# Substitutions in a nanobody designed against an IS200/IS605 transposase

The target was an IS200/IS605 family transposase from Bradymonas sediminis, or possibly one domain of it.

Target sequence: MSFTRLRYHIVFATKYRARWISPAVEEVLYPVLGKVINDIGGQSIRINGVEDHVHLVCALPPSLCIDDSIRAMKSQSTCAIRRHFEHLSFFKWQRGFGCFTLNPVDMRGILAYVENQKQHHRRRDELQAMWERVEAR

Starting nanobody, numbered sequentially along the chain: QVQLVQSGGGLVQAGGSLRLSCAASVRLSRALEVGWYRQAPGKQRELVADIKFGIFINYADSGKGRFTISRDNAKNTVYLQMNRLKPEDTAVYYCHAMSPSYDLEKAWGQGTQVTVSS

Modelled complex:
């Protein structure tokens, strides 16, 4: 038996930075992401986001590859979104993610930052421009 | 405390190239945001390029197509490659980083003068 405290801040975005994640979509997406994290043996701590990307704060067990964990999150949430929303039958996440380890002392600040993501709504044009450049690669 | 130490500025003729470097005393791989701003005399500091969350890269229109931001996590350094420089690129260039380790506030480098002669 091992003891670990492996906590992460994870970010990933919709394909094309498409603004598919409406409040109605969030009501399905966020619980599904939380359940996936718990089902793979992690702990969902906080989930928030805006129309084209999500921020996740979670713990993951030491036995899980980060790539496989995020692939499960993306795959299962894609299935759920496509099943629940006919107009999003082409819903897909962009390849890639940001993943940052978190020190215990940083948790309060990161949780507050994640909770404030909707306040960054008027900066969506800047994020859209960035994503278009990443996709051109 | 967090220190961002810049190098690589100077005088260059129009059309030339420079590479700016910024080395950090803390791990840049943990920063949510790293990038470059500049300030010309009499003007406000403006964004040049940044990398957010490791996956979002942004360039201001003034340098788009000529400037490239990159980072080397092993050397804990962020770079700005500036090609086809113009006299209007003359400014003091500042690197910055934002990290949970300093309350998600921007830390700034000391500034590097770039002067482009015609």
């Amino acid at each position: 038996m091992s003891f670990t405290r492996l906590r992460y801040h994870i970010v990933f975005a919709t394909k094309y930075r498409a603004r598919w994640i409406s409040p109605a979509v969030e009501e399905v997406l966020y619980p599904v992401l939380g359940k996936v994290i718990n089902d793979i043996g992690g702990q969902s701590i906080r989930i928030n986001g805006v129309e084209d990307h999500v921020h996740l704060v979670c713990a993951l067990p030491p036995s899980l590859c980060i790539d496989d964990s995020i692939r499960a999150m993306k795959s299962q949430s894609t299935c759920a979104i496509r099943r629940h929303f006919e107009h999003l039958s082409f819903f897909k996440w962009q390849r890639g993610f940001g993943c940052f380890t978190l020190n215990p002392v940083d948790m309060r600040g990161i949780l507050a930052y994640v909770e404030n993501q909707k306040q960054h709504h008027r900066r969506r044009d800047e994020l859209q421009a960035m994503w278009e450049r990443v996709e051109a690669r | 405390q967090v220190q961002l130490v810049q190098s690589g500025g100077g005088l260059v003729q129009a059309g030339g190239s420079l590479r700016l470097s910024c080395a950090a005393s803390v791990r840049l791989s943990r920063a949510l945001e790293v990038g470059w701003y500049r300030q010309a005399p009499g003007k406000q500091r403006e964004l040049v390029a940044d990398i957010k969350f490791g996956i979002f890269i942004n360039y201001a229109d003034s340098g788009k197509g000529r400037f490239t931001i990159s980072r080397d996590n092993a050397k804990n350094t962020v770079y700005l490659q500036m090609n086809r420089l113009k006299p209007e690129d003359t400014a003091v260039y500042y690197c910055h980083a934002m990290s949970p380790s300093y309350d998600l506030e921007k830390a700034w480098g000391q500034g590097t003068q770039v002067t482009v002669s015609s």

All structures and binding outcomes described here are computational predictions, and none was measured in an assay.

1. Phe56Asp with Ser101Gly ranked far worse than the starting design, which served as the parent sequence. In the binder's CDR2, Phe56 had rested against target Ala13, Arg17 and His53, while Ser101 in CDR3 only grazed target Asp106. The variant could not be placed reliably. Losing the aromatic ring was a plausible cause, but the two substitutions were not separated.

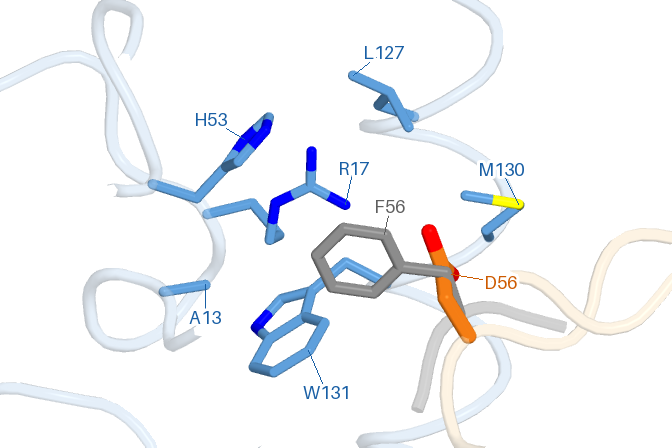
Phe56Asp laid onto the earlier pose near target Ala13, Arg17 and His53, with the old side chain gray, the new one orange and target residues blue. The close-ups each come from a single predicted structure, whose polar contacts are dashed; the text follows the consensus of the predictions, so the two can differ.

2. Ile55Val with Pro100Lys was predicted to be very damaging. The binder's Ile55 (CDR2) had lain against target Phe97, and its Pro100 (CDR3) against Ile110 on a target helix. No dependable binding mode emerged. Shortening one nonpolar side chain or putting a charge beside an isoleucine could each have been responsible.

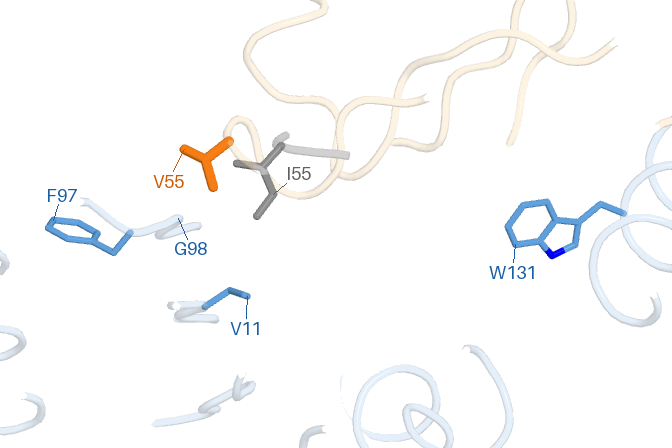
Ile55Val with target Val11, Phe97, Gly98 and Trp131.

3. Leu32Ala with Leu104Phe was predicted to diminish binding sharply. Binder Leu32 in CDR1 had contacted target Phe100, and Leu104 in CDR3 had met the helix at target Gly109 and Tyr113. The variant's position was uncertain, leaving open whether the smaller alanine, the bulkier phenylalanine or both fitted poorly.

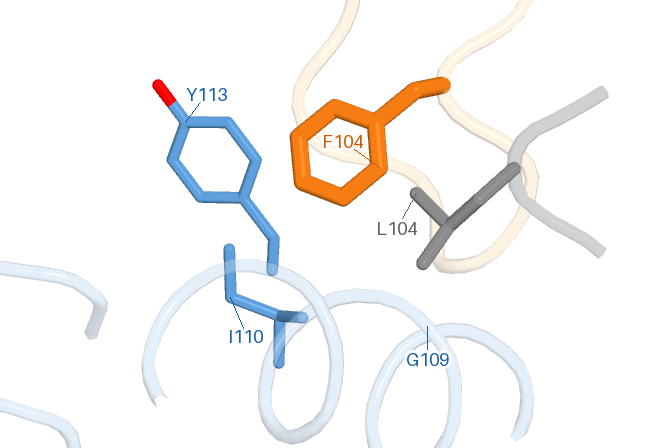
Leu104Phe with target Gly109, Ile110 and Tyr113.

4. Phe56Arg alone ranked far worse, and no reliable complex was obtained. It replaced the ring that had covered target Ala13, Arg17 and His53 with a flexible, positively charged chain. Reduced nonpolar contact and repulsion from Arg17 may both have contributed.

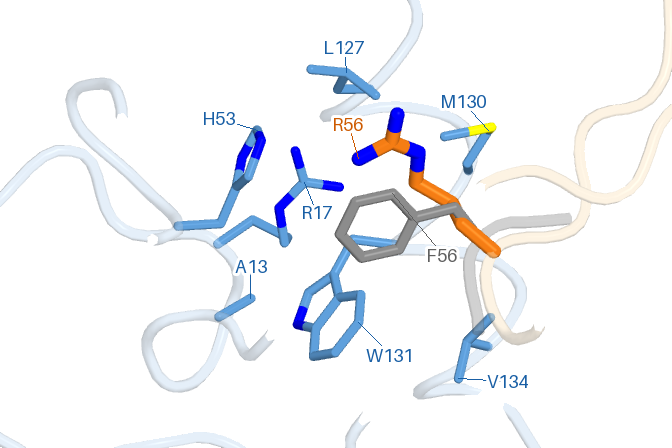
Phe56Arg laid onto the earlier pose near target Ala13, Arg17 and His53.

5. Ser29Gly was predicted to be harmful. This CDR1 serine had made only marginal contact with target Phe100, which did not explain why the variant lacked a well-defined placement. Glycine may have loosened the loop.

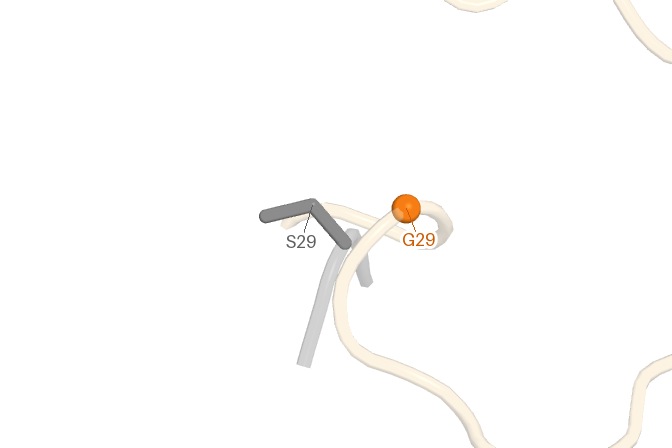
Ser29Gly, with no target residue close enough to be drawn.

6. The Phe56Asn variant was predicted to bind far more weakly. No convincing arrangement replaced the one in which the ring met target Ala13, Arg17 and His53. Because asparagine is polar but uncharged, the result suggested that avoiding charge was not enough and that the site needed nonpolar bulk.

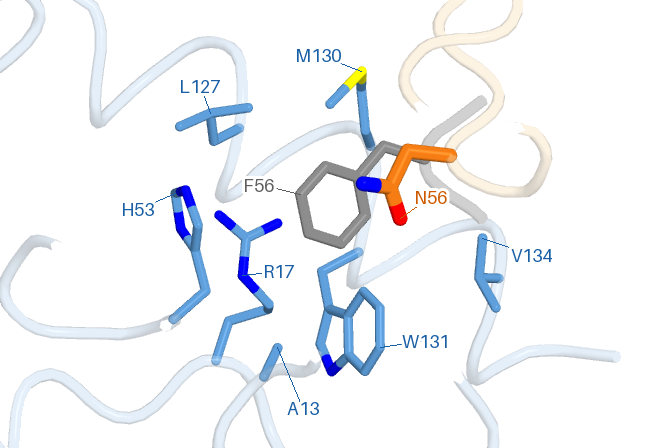
Phe56Asn laid onto the earlier pose near target Ala13, Arg17 and His53.

7. Asp103Gly ranked better, and this variant became the parent sequence. Neither residue at this CDR3 position kept a consistent contact with the target, so direct interactions did not account for the gain. The binder did shift on the target, perhaps because removing the charge or freeing the backbone let the loop settle differently.

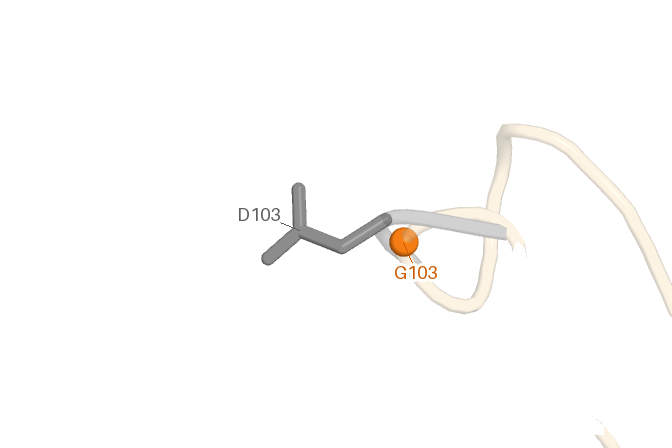
Asp103Gly, with no target residue close enough to be drawn.

8. Leu104Gly was predicted to diminish binding relative to the new parent sequence. The leucine had lain against target Gly109 and Ile110, whereas glycine had no lasting contact. Binder Ser101 gained a hydrogen bond to target Asp106, but the binder's Phe53, Phe56 and Pro100 lost contact with target His9, Val11 and Asp106, respectively. The leucine therefore appeared to help seat the wider interface.

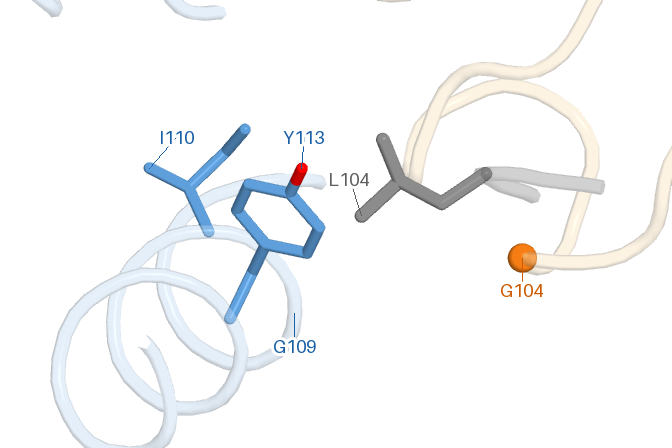
Leu104Gly with target Gly109, Ile110 and Tyr113.

9. Phe56Glu was predicted to be strongly harmful. In the parent sequence, the ring now touched target Val11 as well as Ala13, Arg17 and His53; the variant had no trustworthy placement. Glutamate could in principle pair with Arg17, but that possibility apparently did not offset the lost hydrophobic surface.

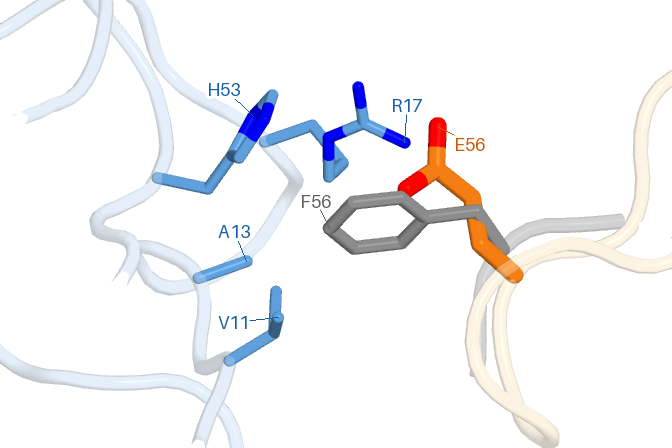
Phe56Glu laid onto the earlier pose near target Val11, Ala13, Arg17 and His53.

10. Met98Arg was predicted to be tolerated, ranking about level with the parent sequence, and was not retained. The CDR3 methionine had leaned on target Tyr113, which arginine only brushed. Elsewhere, binder Arg30 gained a salt bridge with target Asp106, and binder Glu33 a hydrogen bond to Tyr113. These polar gains may have balanced the reduced packing.

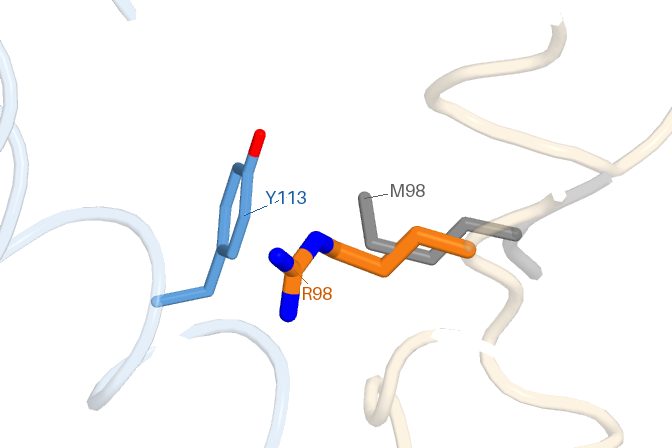
Met98Arg with target Tyr113.

11. Phe56Gln ranked far worse. The ring's contacts with target Val11, Ala13, Arg17 and His53 gave way to an unresolved binding mode. Glutamine reaches farther than asparagine yet fared similarly, which pointed to polarity rather than length as the problem.

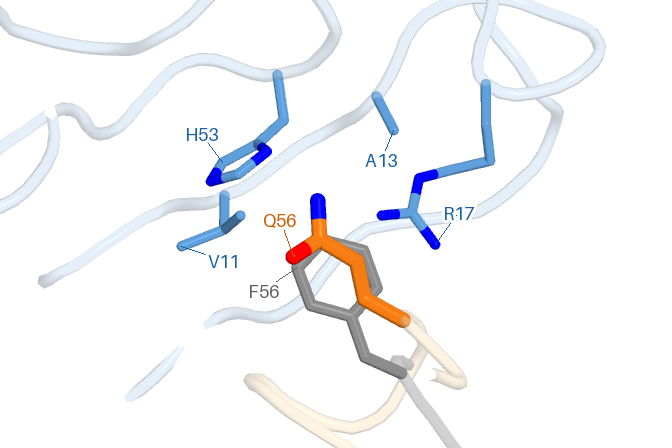
Phe56Gln with target Val11, Ala13, Arg17 and His53.

12. Phe53Gln was predicted to weaken binding greatly. This CDR2 phenylalanine had sat against the target's strand residues His9, Val11 and His55 and its helix residue Tyr113. The variant could not be positioned with confidence. A broad ring probably suited this largely aromatic patch better than a flexible amide.

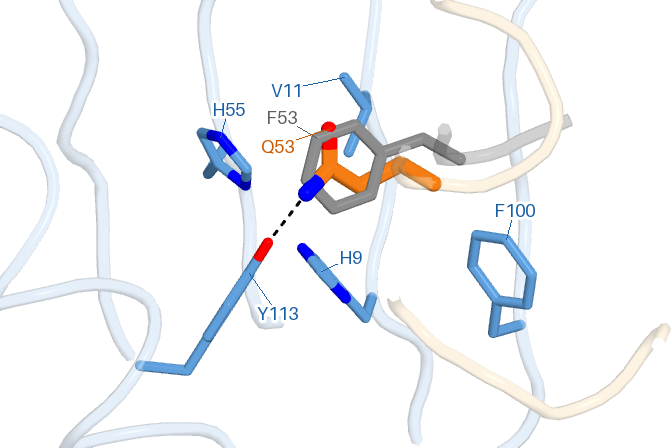
Phe53Gln with target His9, Val11, His55, Phe100 and Tyr113.

13. Phe56Leu was predicted to be harmless but no improvement, so the parent sequence was kept. Leucine preserved the contacts with target Arg17 and His53, though not those with Val11 and Ala13. Binder Ile55 gained contact with target Phe12, while binder Leu32 lost target His9. Position 56 thus seemed to need a hydrophobic side chain, but not necessarily an aromatic one.

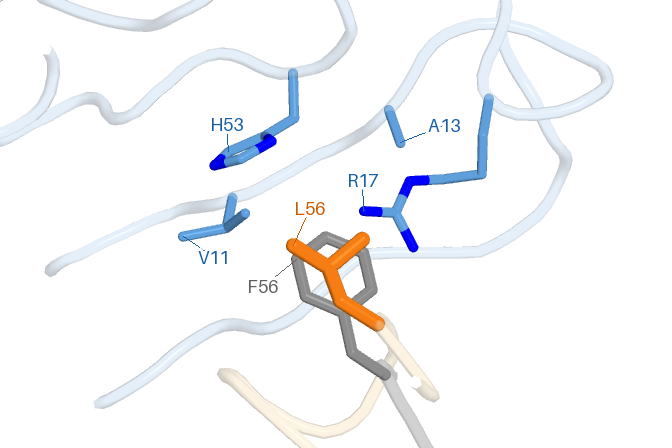
Phe56Leu with target Val11, Ala13, Arg17 and His53.

14. Arg30Lys ranked about the same as the parent sequence and was not carried forward. The CDR1 arginine had formed a hydrogen bond with target Thr101, whereas lysine made only glancing contact with target Phe100. That bond appeared dispensable, at least when the positive charge was preserved.

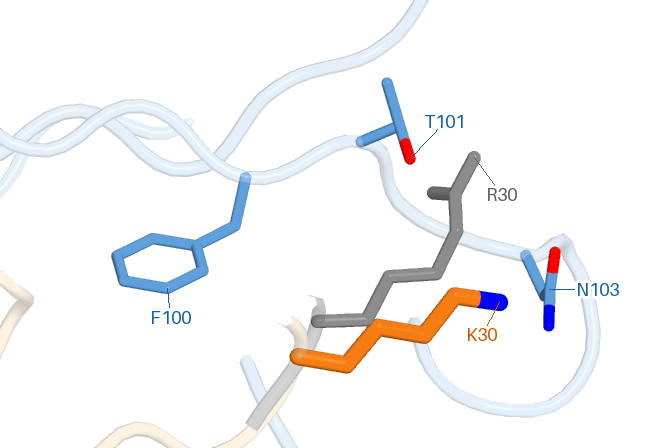
Arg30Lys with target Phe100, Thr101 and Asn103.

15. Phe53Arg with Ile55Ala was predicted to be damaging. Arginine formed a hydrogen bond with target His9 and lay against His9 and Phe100, giving up the ring's contacts with Val11, His55 and Tyr113. Alanine lost the isoleucine's hold on target Val11 and Phe97. The binder shifted: its Glu33 reached target Tyr113, but its Leu32 left His9 and Phe100, and its Leu104 left Gly109. The new contacts apparently did not repay the lost packing, although neither substitution could be blamed individually.

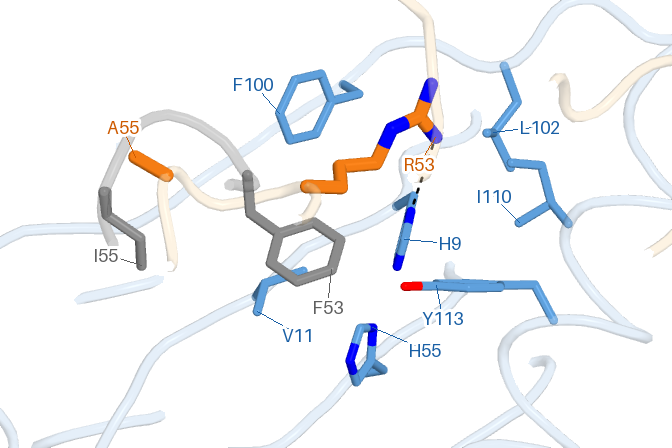
Phe53Arg and Ile55Ala with target His9, Val11, His55, Phe100 and Tyr113.

16. Ile55Phe with Phe56Met was predicted to boost binding, and both were carried into the parent sequence. Binder Phe55 kept the isoleucine's contacts with target Val11 and Phe97 and extended over Phe12, Ala13, Gly96 and Gly98. Met56, like leucine earlier, contacted target Arg17 and His53 without Val11 or Ala13. The ring at 55 may have covered the strand surface vacated at 56, and target glycines leave room for close approach, but the gain could be credited only to the pair.

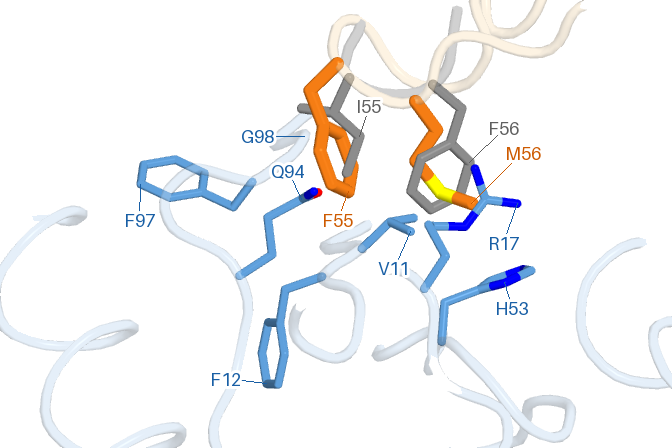
Ile55Phe and Phe56Met with target Val11, Phe12, Arg17, His53, Phe97 and Gly98.

17. The Pro100Ile variant was predicted to bind more tightly than the updated parent sequence and replaced it. Proline had touched target Asp106 and Ile110; isoleucine kept Ile110 and exchanged Asp106 for target Phe100. The branched side chain probably matched these hydrophobic neighbors better, bridging a strand and a helix of the target.

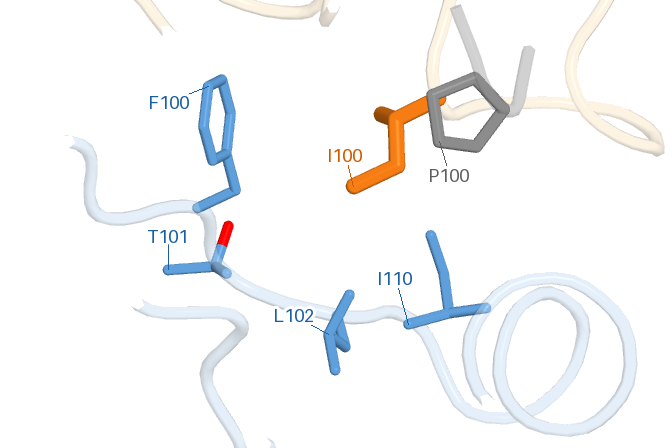
Pro100Ile, with the old binder laid onto the new pose, near target Phe100, Thr101, Leu102 and Ile110.

The best design combined Ile55Phe, Phe56Met, Pro100Ile and Asp103Gly. It ranked far better than the start, and its interface was predicted with confidence.

Final sequence: QVQLVQSGGGLVQAGGSLRLSCAASVRLSRALEVGWYRQAPGKQRELVADIKFGFMINYADSGKGRFTISRDNAKNTVYLQMNRLKPEDTAVYYCHAMSISYGLEKAWGQGTQVTVSS

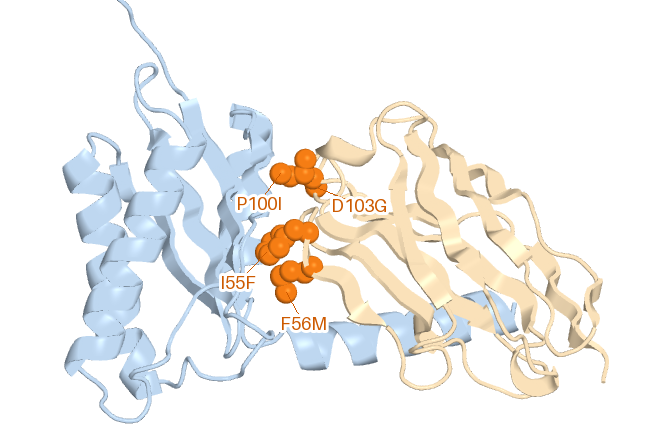
The final complex, with the target pale blue, the binder pale orange and side chains that differ from the start as orange spheres.

Overall, the predictions favored hydrophobic coverage of the target's strands and neighboring helix. In CDR2, they favored phenylalanine at 53 against target His9, Val11, His55 and Tyr113. They also favored phenylalanine at 55, over target Val11, Phe12, Ala13, Phe97 and Gly98, when paired with methionine at 56. Position 56, beside target Arg17 and His53, accepted phenylalanine, leucine or methionine. In CDR3, the preferred residues were isoleucine at 100 against target Phe100 and Ile110, glycine at 103, and leucine at 104, which ended up against target Tyr113. Binder Leu32 and Met98 also met Tyr113, although position 98 tolerated arginine.

Polar contacts complemented this packing in the final model. Binder Arg30 bonded to target Thr101 and formed a salt bridge with Asp106, the backbone of binder Tyr102 bonded to Asp106, and binder Asn58 to target Arg17. Their individual value was not established, and lysine had been tolerated at 30.

The predictions most clearly disfavored polar or charged residues at binder position 56 and glutamine at 53, followed by glycine at 29 or 104. Arginine at 53, smaller residues at 32 or 55, lysine at 100 and phenylalanine at 104 appeared only in lower-ranked pairs, so they warranted caution without being individually excluded.